Recognition of a Micrococcales toxin by an antibody Fv

The target is a toxin from the bacterial order Micrococcales, and the sequence used here may be a single domain of it.

Target: MSITWSSAAGKHGIARDEVIFAMSRAHLVVDPFGPRRAGRLRPPALYIGPSRSGTLEILAMHEPPRHIFVFHVMRLRHSTAAAVGYEGEGT

The binder is an antibody Fv, with chains VH and VL.

Starting design: VH: EVKLVESGGGLVKPGGSLKLSCAASGFTSDSFNDSWVRQTADKRLEWVASIVFSFFAWYSGSVKGRFTISRDIARNILYLQMSSLRSEDTAMYYCARSDLLGPDLDYWGQGTLVTVSA VL: DVVVTQTPLSLPVSLGDQASISCRSSQSLDDGDGGGQVEWYLQKPGQSPKLLIYKNSELASGVPDRFSGSGSGTDFTLKISRVEAEDLGVYYCFQDLYYPQTFGGGTKLEIK

Backbone model:
């Protein structure tokens, strides 16, 4: 599997290994999360998961069998949690 | 050291259901690409389903809508729930695991036999 | 689906011979990283498949250097420079660049 990262995915200082761990141990995954984006075969998925930096929200495009594109990473916002009904840690 | 062990195979009638398990042990990575691959009596191999992370799954066209791949992370068990079984689903079923960023289908179990017979 | 075609179906050899197995895909398997997205597996008699080569030419851990992979585009080759008795079995090529991932039909390596 290959993972690519937008420049915006790095802007909150969350390390890539933290993102992979959060996705692997996610508390909640919402797929699909919103509409298909232009030029993509699938809508994105939202991951809410743990990290050493706290609970994260992560948006990724899955393009099986080989590719994952991560384009949003930050600490879980209350607005995101409310939008998907998440009531666990980090809210 | 690393080990994958399939179980749950057996004889089932067409239209029946069966749940396969794959117990993993000895792996030190946190992120995997887990798959089921089947082998028919003529020795052909067919990829069946894969799952990455705890949730994102995709399926071969021959099984989509009938089979569900899932994972219990706490117990380190991969599952394949099979339903609406057909004679064409008769095969040895292998689980395979790779590190997420590694080669595909790196480690294989020993297989579990599924026979679908009228 | 991407069709992957192996030739020959059966390959009888003497010990110490060179062996060559062809894998041809219906679409290019080049991925921009300087090689194809092709894996090779060996299934020895009574065993599960074992990874030999990934990314067309990379040897998996513990695989002897008498094995090599090469090719680009739609045409890929596995070579064994000197066949040994433990090399008997069925060889499969596999592509995982395009959904659905597909195997070749297999090549049985037999010692005369």
């Amino acid at each position: 599997m290959s993972i690519t990262w937008s420049s915006a995915a790095g802007k909150h200082g969350i390390a890539r290994d933290e993102v992979i761990f959060a996705m692997s141990r996610a508390h909640l995954v919402v797929d699909p999360f919103g509409p298909r984006r232009a030029g993509r075969l699938r809508p994105p998925a939202l991951y809410i998961g743990p990290s050493r930096s706290g609970t994260l929200e992560i948006l990724a495009m899955h393009e099986p069998p080989r590719h994952i594109f991560v384009f949003h990473v930050m600490r879980l916002r209350h607005s995101t949690a409310a939008a998907v009904g998440y009531e666990g840690e980090g809210t | 050291e690393v080990k994958l062990v399939e179980s749950g195979g057996g004889l089932v009638k067409p239209g029946g259901s069966l749940k396969l398990s794959c117990a993993a042990s000895g792996f030190t990575s946190d992120s995997f690409n887990d798959s089921w691959v089947r082998q028919t009596a003529d020795k052909r191999l067919e990829w069946v389903a894969s799952i990455v992370f705890s949730f994102f799954a995709w399926y071969s066209g021959s099984v989509k809508g009938r089979f569900t791949i899932s994972r219990d992370i706490a117990r380190n068990i991969l599952y394949l729930q099979m339903s609406s079984l057909r004679s064409e689903d008769t095969a040895m079923y292998y689980c395979a695991r790779s590190d997420l960023l590694g080669p595909d289908l790196d480690y294989w179990g020993q297989g579990t036999l599924v026979t679908v017979s009228a | 689906d991407v069709v992957v075609t192996q030739t020959p179906l059966s390959l009888p050899v003497s010990l110490g011979d060179q062996a060559s197995i062809s894998c041809r895909s219906s679409q290019s398997l080049d991925d921009g990283d300087g090689g194809g997205q092709v894996e090779w597996y060996l299934q020895k008699p009574g065993q599960s498949p074992k990874l030999l080569i990934y990314k067309n030419s990379e040897l998996a851990s513990g695989v002897p250097d008498r094995f090599s992979g090469s090719g680009s585009g739609t045409d890929f080759t596995l070579k064994i420079s000197r066949v040994e008795a433990e090399d008997l079995g069925v060889y499969y090529c596999f592509q995982d660049l395009y959904y659905p991932q597909t195997f070749g039909g297999g090549t049985k390596l037999e010692i005369k």

The site spans the toxin's N-terminus (Met1, Ile3), a helix running through Ile20 to Arg25, strand residues Val29, Tyr47, His62 and Ile68, and the turn from Pro64 to Arg66. Numbering is sequential along each chain and follows no antibody scheme. All structures and binding outcomes here come from prediction, not measurement. Each candidate is made from, and compared with, the best design so far, called the reference.

The first candidate combines VH Leu100Tyr and Leu101Ile in CDR-H3 with VL Asp96Tyr in CDR-L3. Leu100 lies against toxin Met1 and shares a backbone hydrogen bond with it, Leu101 touches toxin Ile3, and Asp96 forms a salt bridge with toxin Arg66. Against the reference, the trio likely loses on binding by a wide margin. No reliable pose emerges. Added bulk and the lost charge are plausible causes, but the mutations cannot be judged separately.

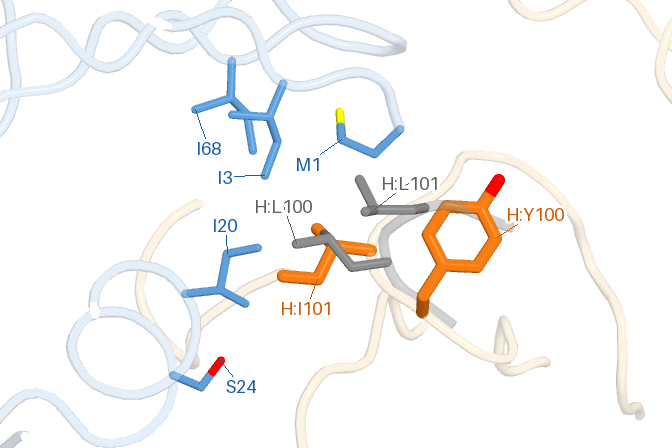
VH Leu100Tyr and Leu101Ile, laid onto the earlier pose near toxin Met1, Ile3 and Ile20, with old side chains gray, new ones orange and toxin residues blue. These views use one predicted model apiece and draw its polar contacts as dashes; the description keeps to bonds found in a majority of the models.

VL Asp96Thr changes only the partner of toxin Arg66. The predicted association is disfavored relative to the reference. Threonine merely grazes toxin Pro65 and Arg66, and although VH Asp104 now pairs with the arginine, a neutral hydroxyl seems a poor substitute for a well-placed carboxylate.

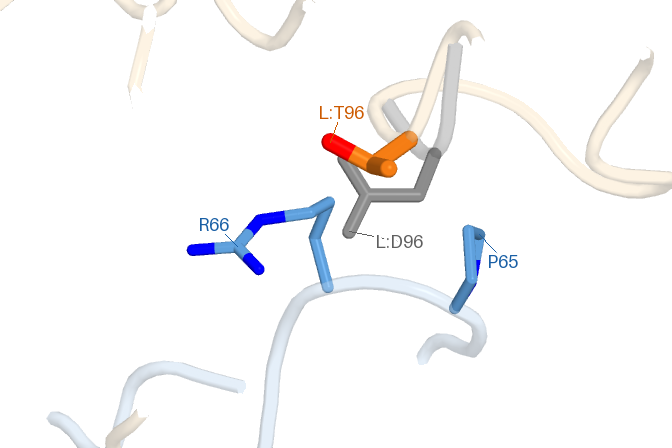
VL Asp96Thr beside toxin Pro65 and Arg66.

In CDR-H2, VH Phe56Ile replaces a ring that rests on toxin His62 and Pro64. With this mutation, binding is expected to weaken. Isoleucine keeps His62 but trades Pro64 for Ile68, and the pose shifts. VH Asn33 gains a hydrogen bond to toxin Ser2, while VH Ser31 loses its bond to Ser24 and VH Phe53 leaves Tyr47 and His62. A flat ring probably spans the histidine and proline better than a short, branched chain.

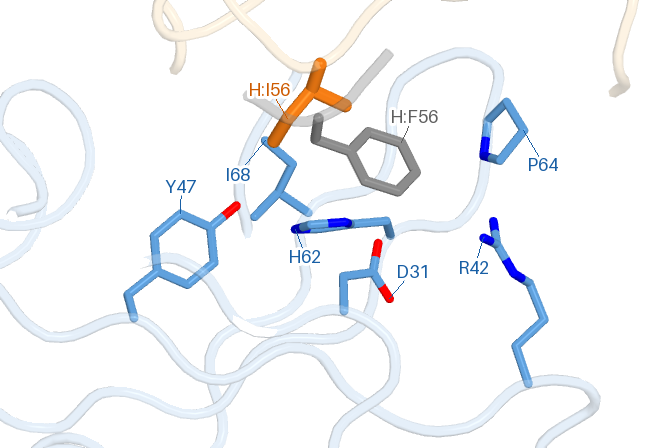
VH Phe56Ile among toxin Tyr47, His62, Pro64 and Ile68.

The next candidate joins VH Phe55Gly, Phe56Tyr and Leu100Val, whose original residues meet toxin Val29, the His62 and Pro64 pair, and Met1, respectively. With these installed, the Fv is predicted to be a far inferior binder. Tyr56 retains the ring contacts and adds a hydrogen bond to toxin Arg42, but Gly55 makes no lasting contact and Val100 leaves Met1 for Ile20. VH Leu101 also loses Ile3. The losses may outweigh the new bond, though no single mutation can be blamed.

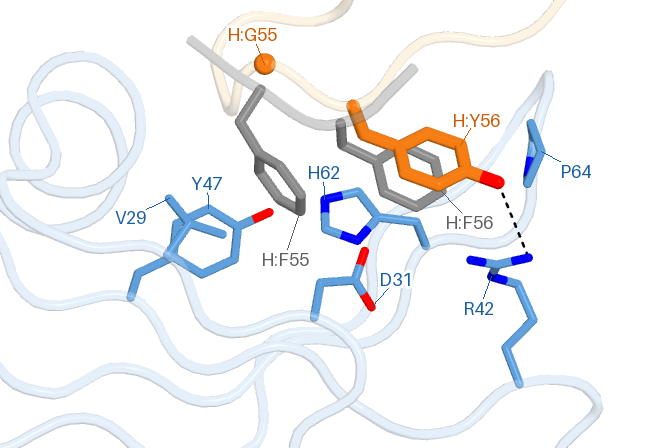
VH Phe56Tyr and Phe55Gly near toxin Val29, Arg42, His62 and Pro64.

VH Phe53Leu alters a CDR-H2 residue nestled among toxin Met23, Ser24, Tyr47, His62 and Ile68. Carrying it, the Fv is greatly impaired in predicted binding, and the model finds no dependable pose. Leucine is hydrophobic, but it probably cannot fill this hollow between helix and strands as the larger ring does.

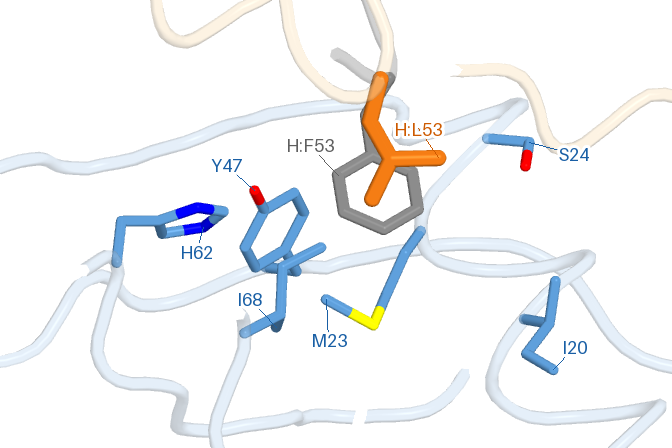
VH Phe53Leu amid toxin Met23, Ser24, Tyr47, His62 and Ile68.

VH Gly102Ala adds a methyl group to a CDR-H3 residue that only brushes toxin Met1. Against the reference, it likely loses on binding. Alanine finds no steady partner. Some contacts appear elsewhere, but the hydrogen bonds from VH Leu100 to Met1 and from VH Ser31 to Ser24 disappear. Glycine may permit a loop shape that holds Leu100 in place.

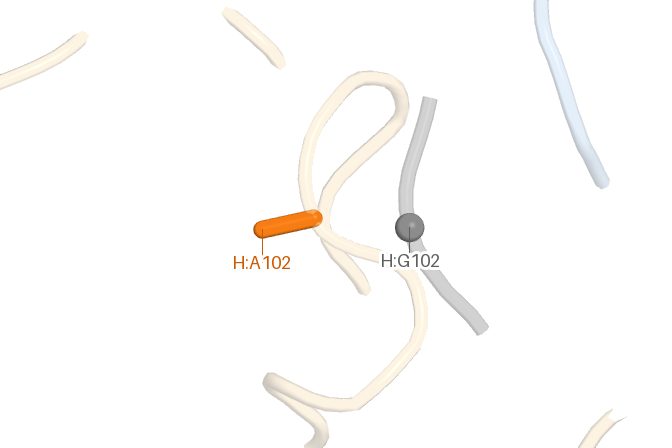
VH Gly102Ala, with the old binder laid onto the new pose and no toxin residue near enough to draw.

VH Phe56Lys puts a flexible cation in place of the ring on toxin His62 and Pro64. Association is strongly disfavored in the prediction, with no trustworthy pose. Like isoleucine, lysine lacks an aromatic face, and its charge may also be unwelcome near toxin Arg42.

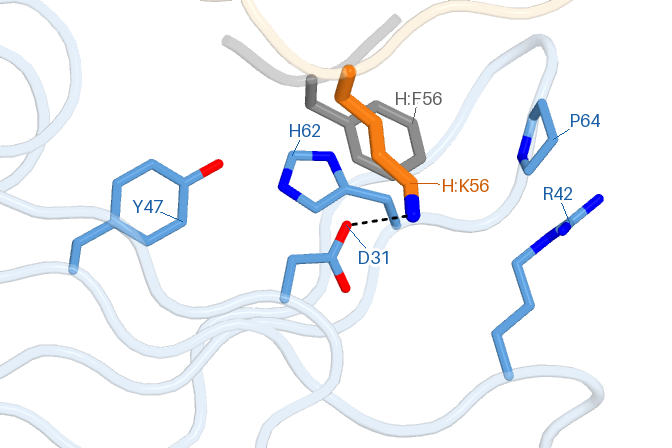
VH Phe56Lys near toxin Asp31, Arg42, His62 and Pro64.

VH Phe53Met offers a pliable side chain to the hollow around toxin Met23, Tyr47 and Ile68, where the phenyl ring sits. Computed binding weakens sharply, and the complex again has no reliable pose. Together with the leucine result, this suggests that the hollow calls for the size and flatness of a ring as well as hydrophobicity.

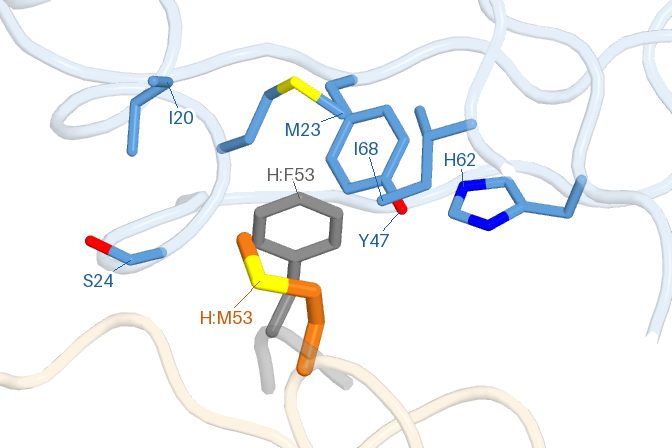
VH Phe53Met amid toxin Met23, Ser24, Tyr47, His62 and Ile68.

VH Leu100Pro changes the residue that holds toxin Met1 through both side chain and backbone. With proline installed, the Fv is expected to be a much poorer binder. The model cannot place it with confidence. Proline has no amide hydrogen and restricts the main chain, either of which could upset the backbone pairing.

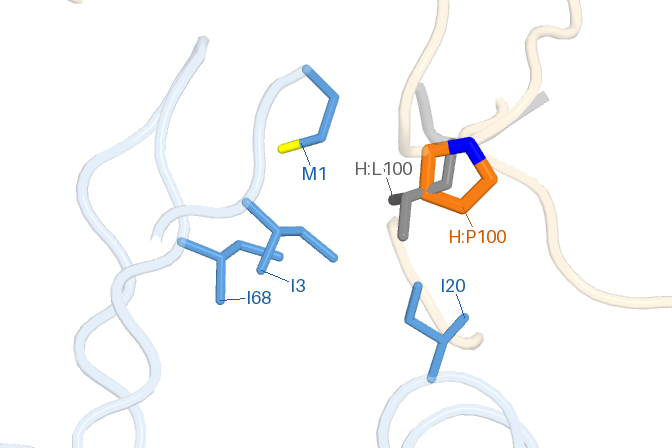
VH Leu100Pro near toxin Met1, Ile3, Ile20 and Ile68.

VH Leu101Trp enlarges the neighboring residue, which lies on toxin Ile3. This candidate is severely impaired in predicted binding. Yet tryptophan keeps Ile3 and reaches Ile20, and VH Leu100 gains Ile3 as well. The contacts do not explain the loss, although the bulky indole may strain the loop.

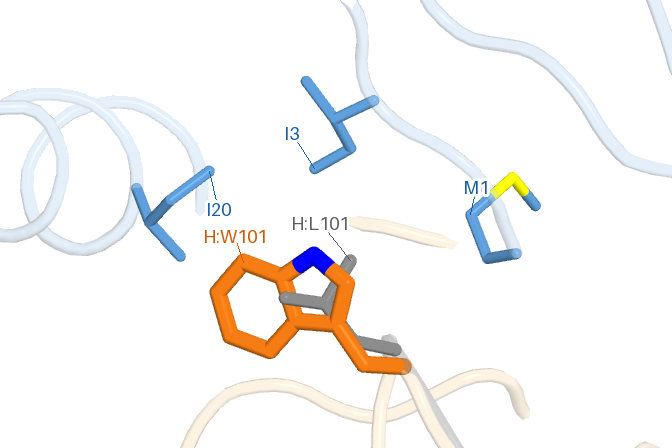
VH Leu101Trp beside toxin Met1, Ile3 and Ile20.

VL Tyr98His exchanges a CDR-L3 ring that just skims toxin Pro65. Against the reference, it likely wins on binding, and it becomes the new reference. Histidine touches Pro65 just as lightly, while VH Val52 takes over from VH Trp58 against toxin Met1. These small changes offer no clear explanation, and the benefit may be indirect.

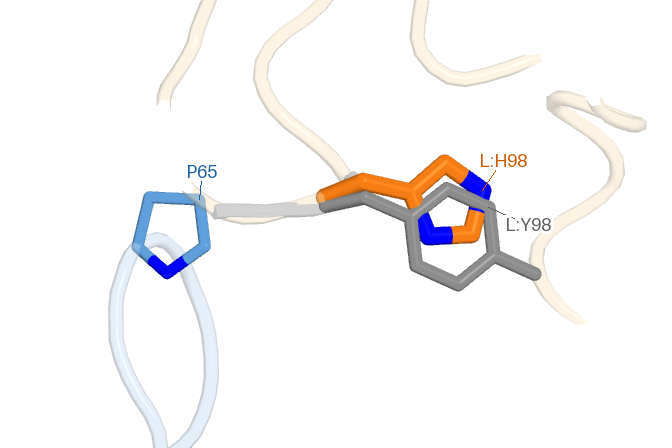
VL Tyr98His beside toxin Pro65.

VL Asp96Thr is now tried alongside His98, again replacing the aspartate paired with toxin Arg66. The modelled association is disfavored relative to the reference. Threonine has only glancing contact with Pro65 and Arg66, and Met1 passes back from VH Val52 to Trp58. The same result in two backgrounds strengthens the inference that the salt bridge matters.

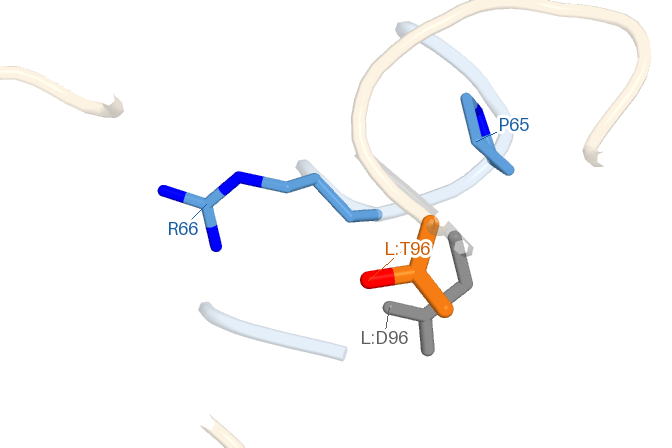
VL Asp96Thr with toxin Pro65 and Arg66.

Another candidate combines VH Phe55Lys, VH Leu100Ile and VL Leu97Thr. Phe55 rests on toxin Val29, Leu100 holds Met1, and Leu97 lightly brushes Pro65 and Arg66. When all three are applied, binding is expected to strengthen, and they pass into the reference. Each new residue keeps its predecessor's contacts, including the backbone bond at position 100. In CDR-L1, VL Asp31 gains a salt bridge to toxin Arg66 and a hydrogen bond to His67. These polar links may account for the gain, but which mutation brings them about is unknown.

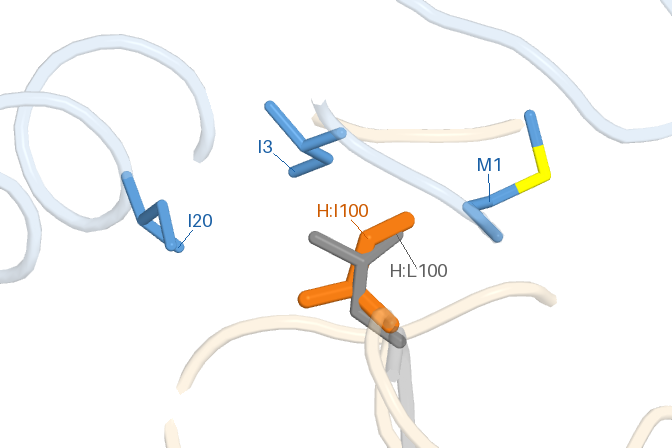
VH Leu100Ile near toxin Met1, Ile3 and Ile20.

VH Lys55Glu reverses the charge of the residue lying on toxin Val29. With glutamate installed, the Fv is predicted to be a superior binder, and it becomes the reference. Glu55 still meets Val29, presumably through its methylene groups, and VH Leu101 extends to toxin Ile20. An acid may suit a surface bearing several arginines, but no salt bridge from Glu55 appears to support that idea.

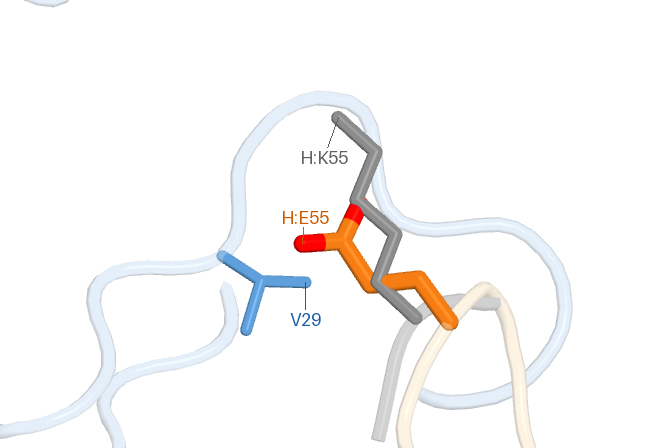
VH Lys55Glu beside toxin Val29.

VH Ser54Gly removes the side chain of a CDR-H2 residue whose backbone is hydrogen-bonded to that of toxin Met23. Carrying it, the Fv is greatly impaired in computed binding. Glycine keeps no steady contact with the toxin. It has the backbone atoms the bond requires, so the likely cause is a looser loop that no longer presents them properly.

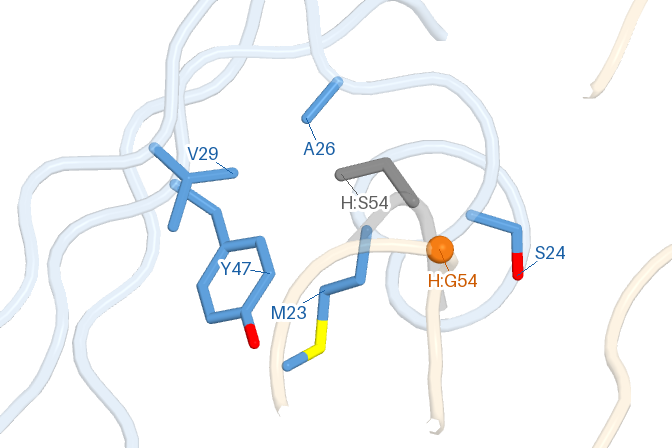
VH Ser54Gly near toxin Met23, Ser24, Ala26 and Val29.

VH Ser31Leu, Val52Ser and Glu55Asp are made together. Ser31, in CDR-H1, hydrogen-bonds to toxin Ser24, while Val52 touches Met1 and Glu55 touches Val29. Against the reference, the combination likely loses heavily on binding, and no credible pose results. It removes a hydroxyl, makes a nonpolar contact polar and shortens the acid, and any of these could contribute.

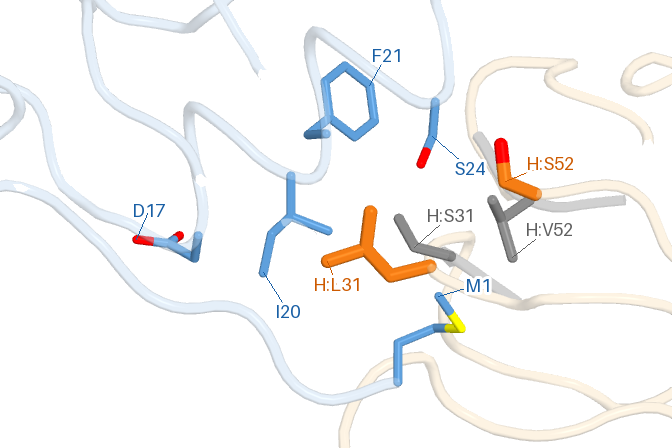
VH Ser31Leu and Val52Ser, laid onto the earlier pose near toxin Met1, Ile20, Phe21 and Ser24.

The best design overall carries VH Phe55Glu and Leu100Ile with VL Leu97Thr and Tyr98His. It is predicted to bind far better than the starting design, and its interface is modelled with confidence.

Final design: VH: EVKLVESGGGLVKPGGSLKLSCAASGFTSDSFNDSWVRQTADKRLEWVASIVFSEFAWYSGSVKGRFTISRDIARNILYLQMSSLRSEDTAMYYCARSDILGPDLDYWGQGTLVTVSA VL: DVVVTQTPLSLPVSLGDQASISCRSSQSLDDGDGGGQVEWYLQKPGQSPKLLIYKNSELASGVPDRFSGSGSGTDFTLKISRVEAEDLGVYYCFQDTHYPQTFGGGTKLEIK

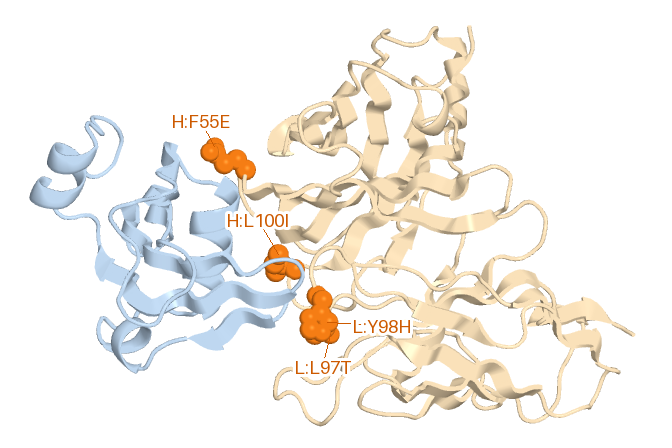
The final complex, with the toxin pale blue, the Fv pale orange and the side chains that differ from the start shown as orange spheres.

For this toxin, the predictions favor an aromatic core in CDR-H2, with VH Phe53 against toxin Met23, Tyr47 and Ile68, and VH Phe56 across His62 and Pro64. VH Trp58, never varied, covers Met1, Pro64 and Pro65. Backbone hydrogen bonds flank this core, from VH Ser54 to Met23 and from VH Ile100 to Met1. Positions 100 and 101 appear best served by aliphatic residues of about leucine's size, with glycine kept at 102. Position 55 needs no ring, and glutamate is the favored partner for Val29 among those tried.

On the VL side, the predictions favor acidic and polar groups around toxin Arg66. In the final model Asp31, Asp33 and Asp96 form salt bridges with it and Thr97 adds a hydrogen bond, while histidine is preferred to tyrosine at nearby position 98. The predictions argue against neutralizing VL Asp96, removing the rings at VH 53 and 56, and placing glycine at VH 54, proline at VH 100 or tryptophan at VH 101.